# Nanobody replacements against a VOC domain-containing protein

The starting design is a 118-residue nanobody that rests its CDR3 loop against a largely aromatic surface of the target, a VOC domain-containing protein.

Target sequence: MKNRVTGIGGLFFKSDDPKAAKEWYKKHLGFNTDDYGSTFWWQNKEGNDCSTQWSPFTKDTSYFEPSKKDFMFNYRVENLVELLAELEKEGVTIVGEMQEFEYGKFGWILDNEGNKIELWEPIDAAFK

Starting nanobody: QVQLQESGGGLVQAGGSLRLSCAGSGRISDFFLIAWFRQAPGKEREFVSSIEVSNDNKVYRDSVKGRFTIARDNAANAVYLQMNSLKPEDTAVYYCAAEYLFSPVQYWGQGTQVTVSS

Structure prediction before any mutation:
Amino acid sequence: MKNRVTGIGGLFFKSDDPKAAKEWYKKHLGFNTDDYGSTFWWQNKEGNDCSTQWSPFTKDTSYFEPSKKDFMFNYRVENLVELLAELEKEGVTIVGEMQEFEYGKFGWILDNEGNKIELWEPIDAAFK
Amino acid sequence: QVQLQESGGGLVQAGGSLRLSCAGSGRISDFFLIAWFRQAPGKEREFVSSIEVSNDNKVYRDSVKGRFTIARDNAANAVYLQMNSLKPEDTAVYYCAAEYLFSPVQYWGQGTQVTVSS
Repeated sequence: MKNRVTGIGGLFFKSDDPKAAKEWYKKHLGFNTDDYGSTFWWQNKEGNDCSTQWSPFTKDTSYFEPSKKDFMFNYRVENLVELLAELEKEGVTIVGEMQEFEYGKFGWILDNEGNKIELWEPIDAAFK
Repeated sequence: QVQLQESGGGLVQAGGSLRLSCAGSGRISDFFLIAWFRQAPGKEREFVSSIEVSNDNKVYRDSVKGRFTIARDNAANAVYLQMNSLKPEDTAVYYCAAEYLFSPVQYWGQGTQVTVSS
């Protein structure tokens, strides 16, 4: 039960105009933006490079369903398969099935307020 | 780059049925999800239903639950929306949209008109 989440992997939110939002953050806060938003690099305690994704989505996105909230947080985890199994035993609602892709493994849960959470076992090197 | 195309719209009497199809120039199975939206004249576009293409996790707008069914057919490279017990309130242009895993970028079709008469 220790060190399940190792960091923030993503800050996703609905925007009326994602292009305009990215331009505003670039101009006023100095974000480096691309089609997906912005990638923030940091180092963990072991000195490994880690990434956090900041992405405005259109308000029409279905990616946050079934949550009705205007945001979704992604948390980095070390072993997603084991974590999802433990969370299910604890009665946490699992949304869909785990997906594996070039960026790592992805899973989804609902918290106690119905916020959708994306859990990510990352392959950070895919962003370099 | 990826192009989506809806089909199957038309005119139908209330209580009738239609089946919409969403097909793409690329493989539908490469997306994380496919969703249907609709837009009536003078209204904002609204979510209807979605399906995660690898695991069949499905979501429906409350007003269509029990009447509409979303399904994928990988062999036909398509996602369908079966619409039963249609009501005049379902009249709209229906759009399919696709999203990749871990990406905010959406791909949209051109839309297909559904008209439900009393």

Numbering is sequential along each chain, without an antibody scheme. Binder Leu101 and Phe102 sit among the target's aromatic rings, while CDR2 lies near target Glu97 and Gln99. The target loop from Asp60 to Tyr63 meets CDR1, CDR3 and the framework. Every structure and effect here is predicted; nothing comes from a binding measurement. Each design is built on, and compared with, the best so far, called the template.

## Design 1: p.Phe32Tyr, p.Glu99Tyr, p.Pro104Phe

Binder Phe32 touches target Tyr63, Gln99 and Trp108, binder Glu99 hydrogen-bonds to target Thr61 and Ser62, and Pro104 rests on target Tyr36, Ser55 and Phe57. Replacing all three brings a large predicted loss. No reliable pose emerges. Rings at 99 and 104 may be too bulky, but their effects cannot be separated.

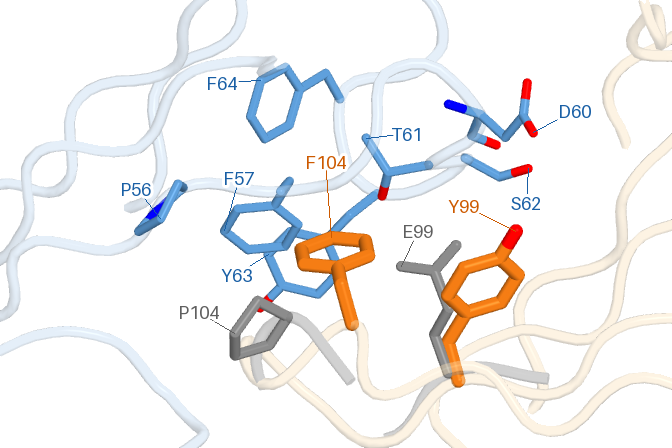
Binder p.Pro104Phe and p.Glu99Tyr laid onto the template's pose near target Phe57 and Thr61, with old side chains gray, new ones orange and target residues blue. The close-ups each come from a single predicted structure, whose polar contacts are dashed; the description keeps to bonds found in a majority of the models.

## Design 2: p.Ser54Thr, p.Asn55Leu

In CDR2, Ser54 hydrogen-bonds to target Gln99, and Asn55 lies against target Glu97. Predicted affinity is lower with threonine and leucine. Thr54 only grazes the glutamine, while Leu55 still meets the glutamate. Losing a hydrogen bond and placing hydrocarbon beside a charge could both cost something.

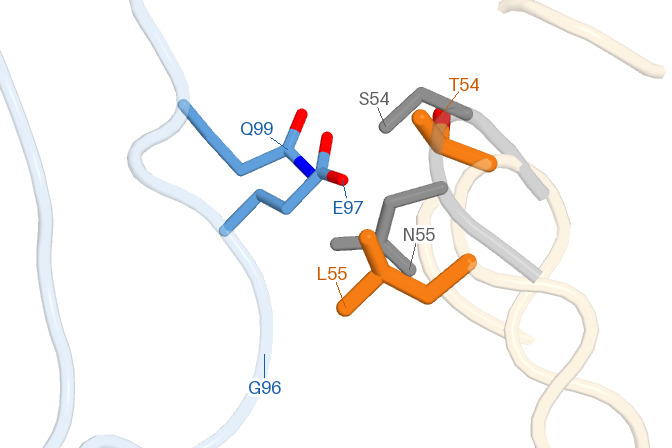
Binder p.Asn55Leu and p.Ser54Thr with target Gly96, Glu97 and Gln99.

## Design 3: p.Leu33Ile, p.Leu101Val, p.Val105Ile

Binder Leu33 contacts target Ser62 and Tyr63, Leu101 contacts target Tyr63, Phe101, Phe106 and Trp108, and Val105 hardly reaches target Asp35 and Tyr36. The design is predicted to bind better and becomes the template. Ile33 keeps the same partners, Val101 trades target Tyr63 for Gln99, and Ile105 settles against target Tyr36. A closer hydrophobic fit is plausible, though no single replacement can be credited.

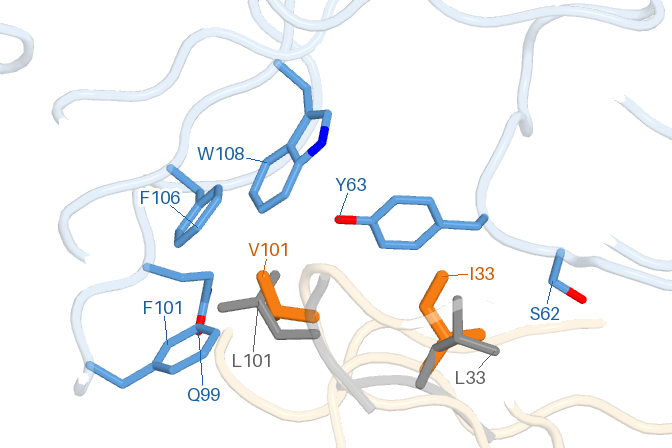
Binder p.Leu101Val and p.Leu33Ile with target Tyr63, Phe101, Phe106 and Trp108.

## Design 4: p.Phe102Ile, p.Pro104Tyr

Binder Phe102 nestles among target Phe12, Gln53, Tyr103, Phe106, Trp120 and Phe127, and Pro104 meets target Tyr36, Ser55 and Phe57. Predicted affinity is far lower, and the nanobody cannot be placed with confidence. As in design 1, an aromatic ring displaces proline, suggesting that its compact, rigid shape matters.

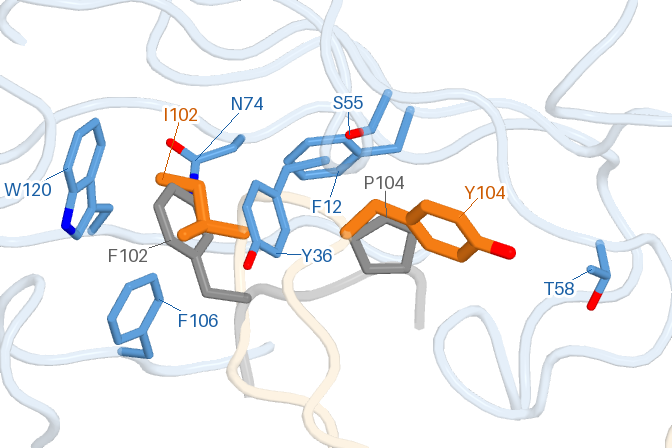
Binder p.Phe102Ile and p.Pro104Tyr with target Phe12, Tyr36 and Trp120.

## Design 5: p.Ala35Leu, p.Phe102Met

Binder Ala35 just brushes target Ser62, while Phe102 fills the aromatic pocket, its backbone hydrogen-bonded to target Tyr63. The pair gives a predicted loss. Met102 keeps that bond and every pocket partner except target Tyr103. Leu35 gains nothing, binder Ile33 loses its contacts, and binder Arg45 loses a salt bridge to target Asp60. The larger leucine may disturb the fit against this target loop.

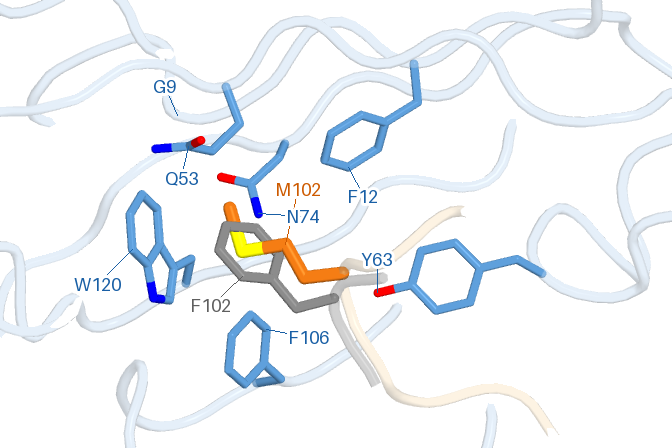
Binder p.Phe102Met with target Phe12, Gln53, Phe106 and Trp120.

## Design 6: p.Asn57Tyr, p.Phe102Met

Binder Asn57 has no steady partner, and Phe102 occupies the aromatic pocket. A large predicted gain makes this design the template. Tyr57 lies on target Val95 and Gly96, and framework Phe37 and Phe47 add contacts along target Thr61, Ser62 and Glu65. Met102 has the same partners as in design 5, so tyrosine may explain the difference: glycine leaves backbone exposed for a flat ring to cover. Neither replacement is tested alone, however.

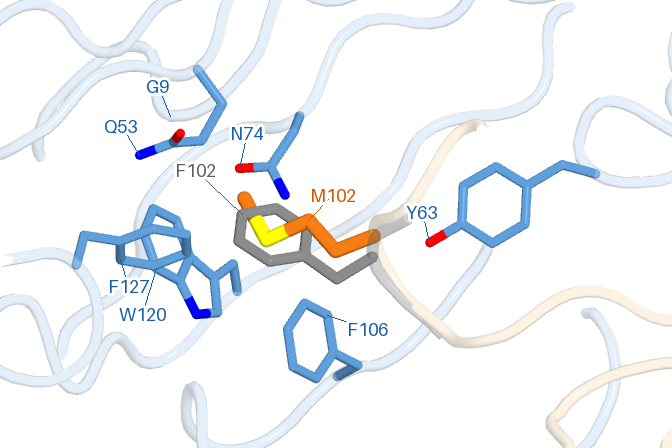
Binder p.Phe102Met with target Tyr63, Phe106, Trp120 and Phe127.

## Design 7: p.Ile33Val, p.Asn55Leu

Binder Ile33 spans target Ser62 and Tyr63, and Asn55 touches target Glu97. This design is predicted to bind far worse. The shorter Val33 misses the tyrosine, Leu55 has no lasting contact, and some framework packing disappears. Together with design 2, this suggests that leucine suits the polar surroundings of position 55 poorly.

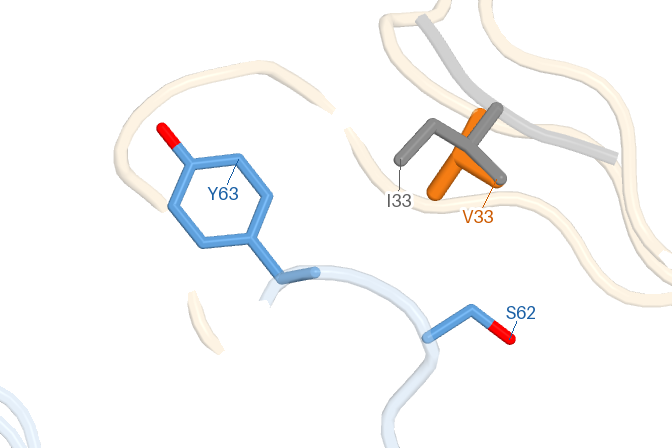
Binder p.Ile33Val with target Ser62 and Tyr63.

## Design 8: p.Ser54Lys, p.Asn55Asp

Charged residues replace binder Ser54, which bonds to target Gln99, and Asn55, which touches target Glu97. Predicted affinity is higher, and both are carried forward. Lys54 lies along target Gln99 and Phe101. Asp55 hydrogen-bonds to target Gln99 and the Glu97 backbone. These additions seem to outweigh the repulsion between neighboring acids.

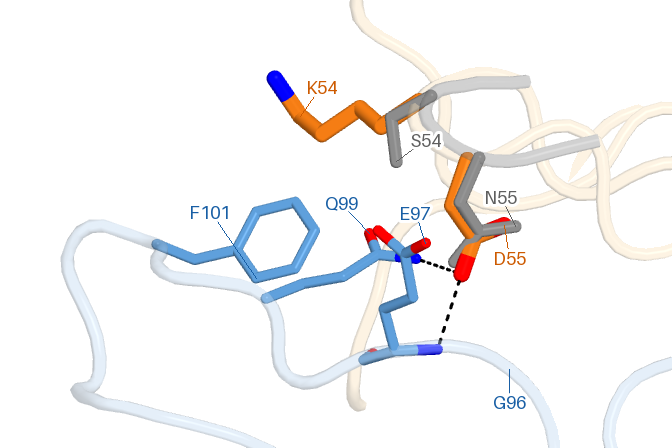
Binder p.Asn55Asp and p.Ser54Lys with target Glu97, Gln99 and Phe101.

## Design 9: p.Glu52Thr, p.Val53Thr, p.Met102Phe

Binder Glu52 hydrogen-bonds to target Gln99, Val53 has no regular partner, and Met102 sits in the pocket. Predicted affinity is about unchanged, so the template stays. Neither threonine engages the target, while Phe102 regains target Tyr103. The effects may be small, or may cancel.

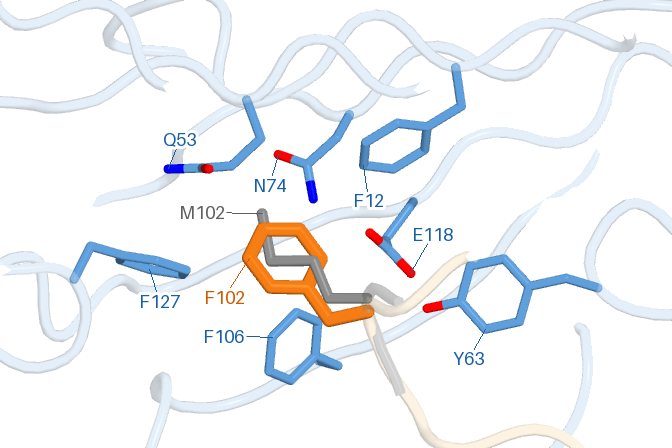
Binder p.Met102Phe with target Phe12, Tyr63, Phe106 and Phe127.

## Design 10: p.Glu99Asp, p.Pro104Tyr

Binder Glu99 hydrogen-bonds to target Thr61 and Ser62, and Pro104 fits against target Tyr36, Ser55 and Phe57. The result is a large predicted loss, without a dependable pose. Aspartate may be too short for those bonds, and an aromatic residue at 104 is again suspect.

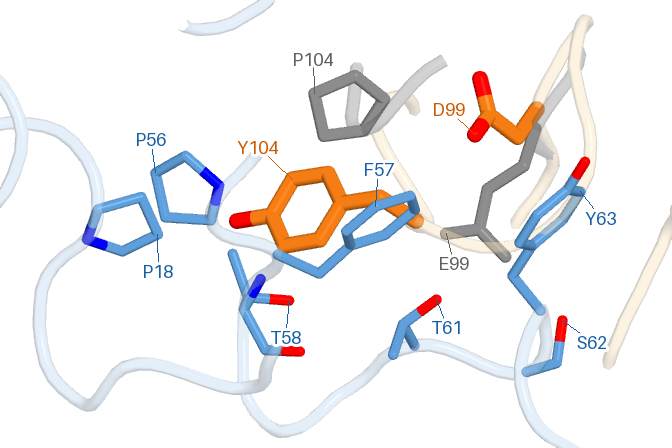
Binder p.Pro104Tyr and p.Glu99Asp laid onto the template's pose near target Phe57, Thr61 and Ser62.

## Design 11: p.Tyr57Asn, p.Val101Pro

Binder Tyr57 covers target Val95 and Gly96, while Val101 meets target Phe101, Phe106 and Trp108. Predicted affinity is much lower. Asn57 loses target Val95, and Pro101 loses target Trp108. Reduced hydrophobic contact probably contributes, and proline may also distort CDR3.

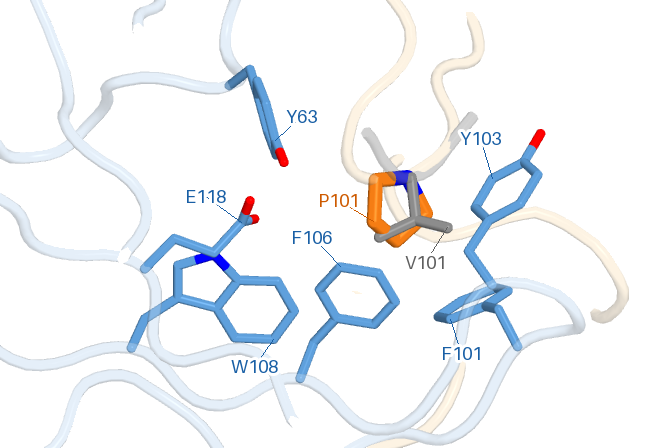
Binder p.Val101Pro with target Phe101, Phe106 and Trp108.

## Design 12: p.Phe32Val, p.Ala35Leu, p.Tyr57Glu

Binder Phe32 contacts target Tyr63, Gln99, Phe101 and Trp108, Ala35 skims target Ser62, and Tyr57 covers target Val95 and Gly96. A large predicted loss follows. Val32 keeps only target Phe101, Leu35 makes little contact, and Glu57 finds no stable partner. Removing both rings is the likely cause, although framework contacts also drop away.

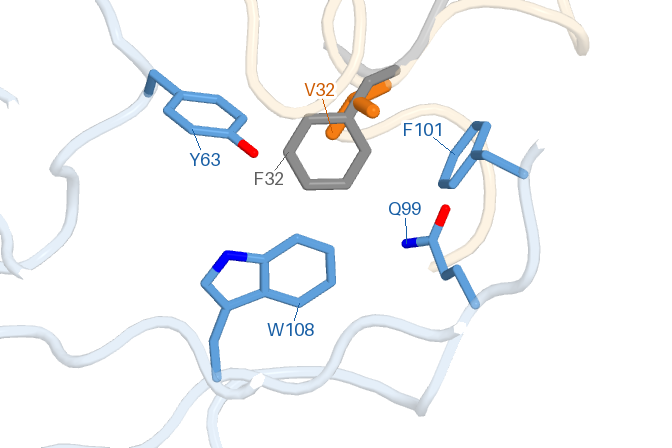
Binder p.Phe32Val with target Tyr63, Gln99, Phe101 and Trp108.

## Design 13: p.Phe32Trp, p.Asp55Gly

Binder Phe32 leans on target Gln99 and nearby rings, while Asp55 bonds to target Glu97 and Gln99. The design is predicted to bind worse. Trp32 keeps the aromatic partners but loses the glutamine, Gly55 forms neither bond, and binder Ile33 and Lys54 lose packing. The missing aspartate side chain may loosen CDR2.

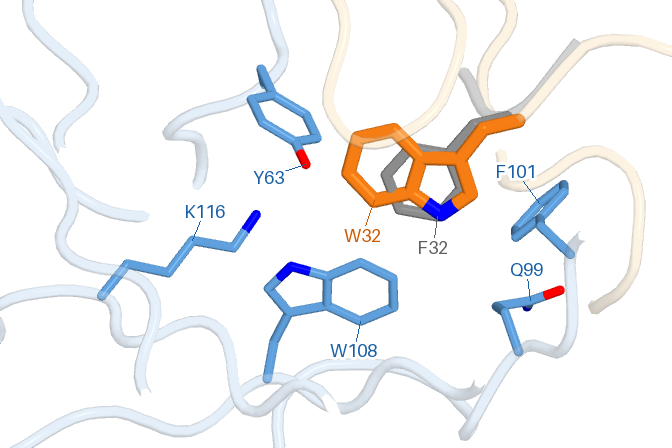
Binder p.Phe32Trp with target Tyr63, Phe101 and Trp108.

## Design 14: p.Met102Phe, p.Ser103Met

Binder Met102 occupies the pocket, and Ser103 touches target Tyr36. Predicted binding is essentially level, and the template is kept. Both new side chains retain the old partners and add target Tyr103, so reaching that ring apparently offers little.

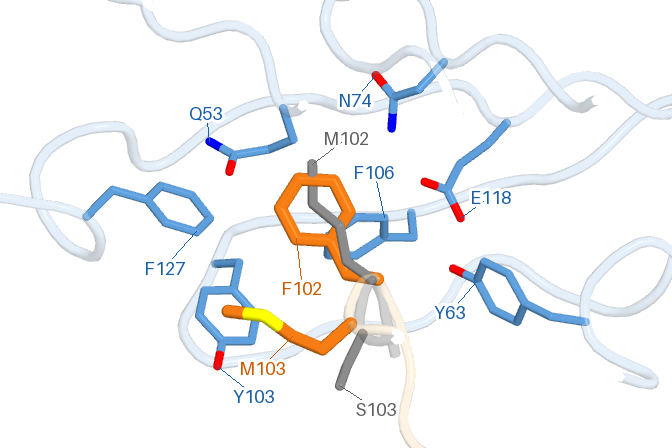
Binder p.Met102Phe and p.Ser103Met with target Tyr103, Phe106 and Phe127.

## Design 15: p.Phe32Trp, p.Ser50His, p.Val101Ile

Binder Phe32 and Val101 share target Phe101 and Trp108, while Ser50 scarcely reaches target Ser62. There is no clear predicted gain or loss, leaving the template in place. Trp32 keeps the same partners, Ile101 adds target Tyr103, and His50 hydrogen-bonds to target Ser62 and touches Glu65. Binder Ile33, Glu52 and Glu99 each lose an interaction, which may offset these additions.

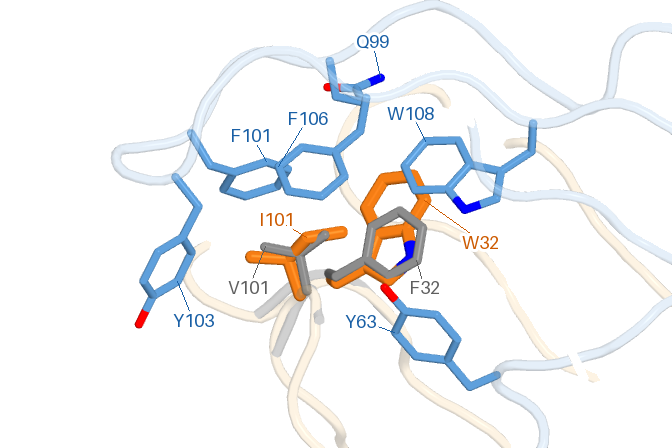
Binder p.Val101Ile and p.Phe32Trp with target Phe101, Tyr103 and Trp108.

## Final design: p.Leu33Ile, p.Ser54Lys, p.Asn55Asp, p.Asn57Tyr, p.Leu101Val, p.Phe102Met, p.Val105Ile

Design 8, which inherits the replacements of designs 3 and 6, is the best overall. It has a confident pose and is predicted to bind far better than the start.

Final nanobody: QVQLQESGGGLVQAGGSLRLSCAGSGRISDFFIIAWFRQAPGKEREFVSSIEVKDDYKVYRDSVKGRFTIARDNAANAVYLQMNSLKPEDTAVYYCAAEYVMSPIQYWGQGTQVTVSS

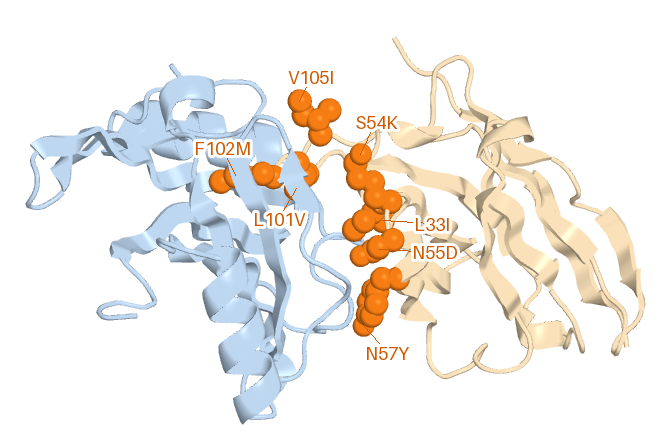
The final complex, with the target pale blue, the binder pale orange and side chains that differ from the start as orange spheres.

The predictions favor a hydrophobic CDR3 against the target's aromatic surface: valine or isoleucine at binder position 101, methionine or phenylalanine at 102, proline at 104 and isoleucine at 105. They also favor a ring at 32, isoleucine at 33, and tyrosine at 57 over target Val95 and Gly96.

The polar edges call for hydrogen-bond partners. Binder Glu99 serves target Thr61 and Ser62, and Asp55, with Lys54 packed alongside, serves target Glu97 and Gln99. Framework Phe37, Arg45 and Phe47 hold the target stretch from Asp60 to Glu65.

Because replacements come in groups, each preference is an inference. With that limit, the predictions argue against aromatics at 104, replacing binder Glu99, proline at 101, leucine at 35, leucine or glycine at 55, and smaller side chains at 32, 33 or 57.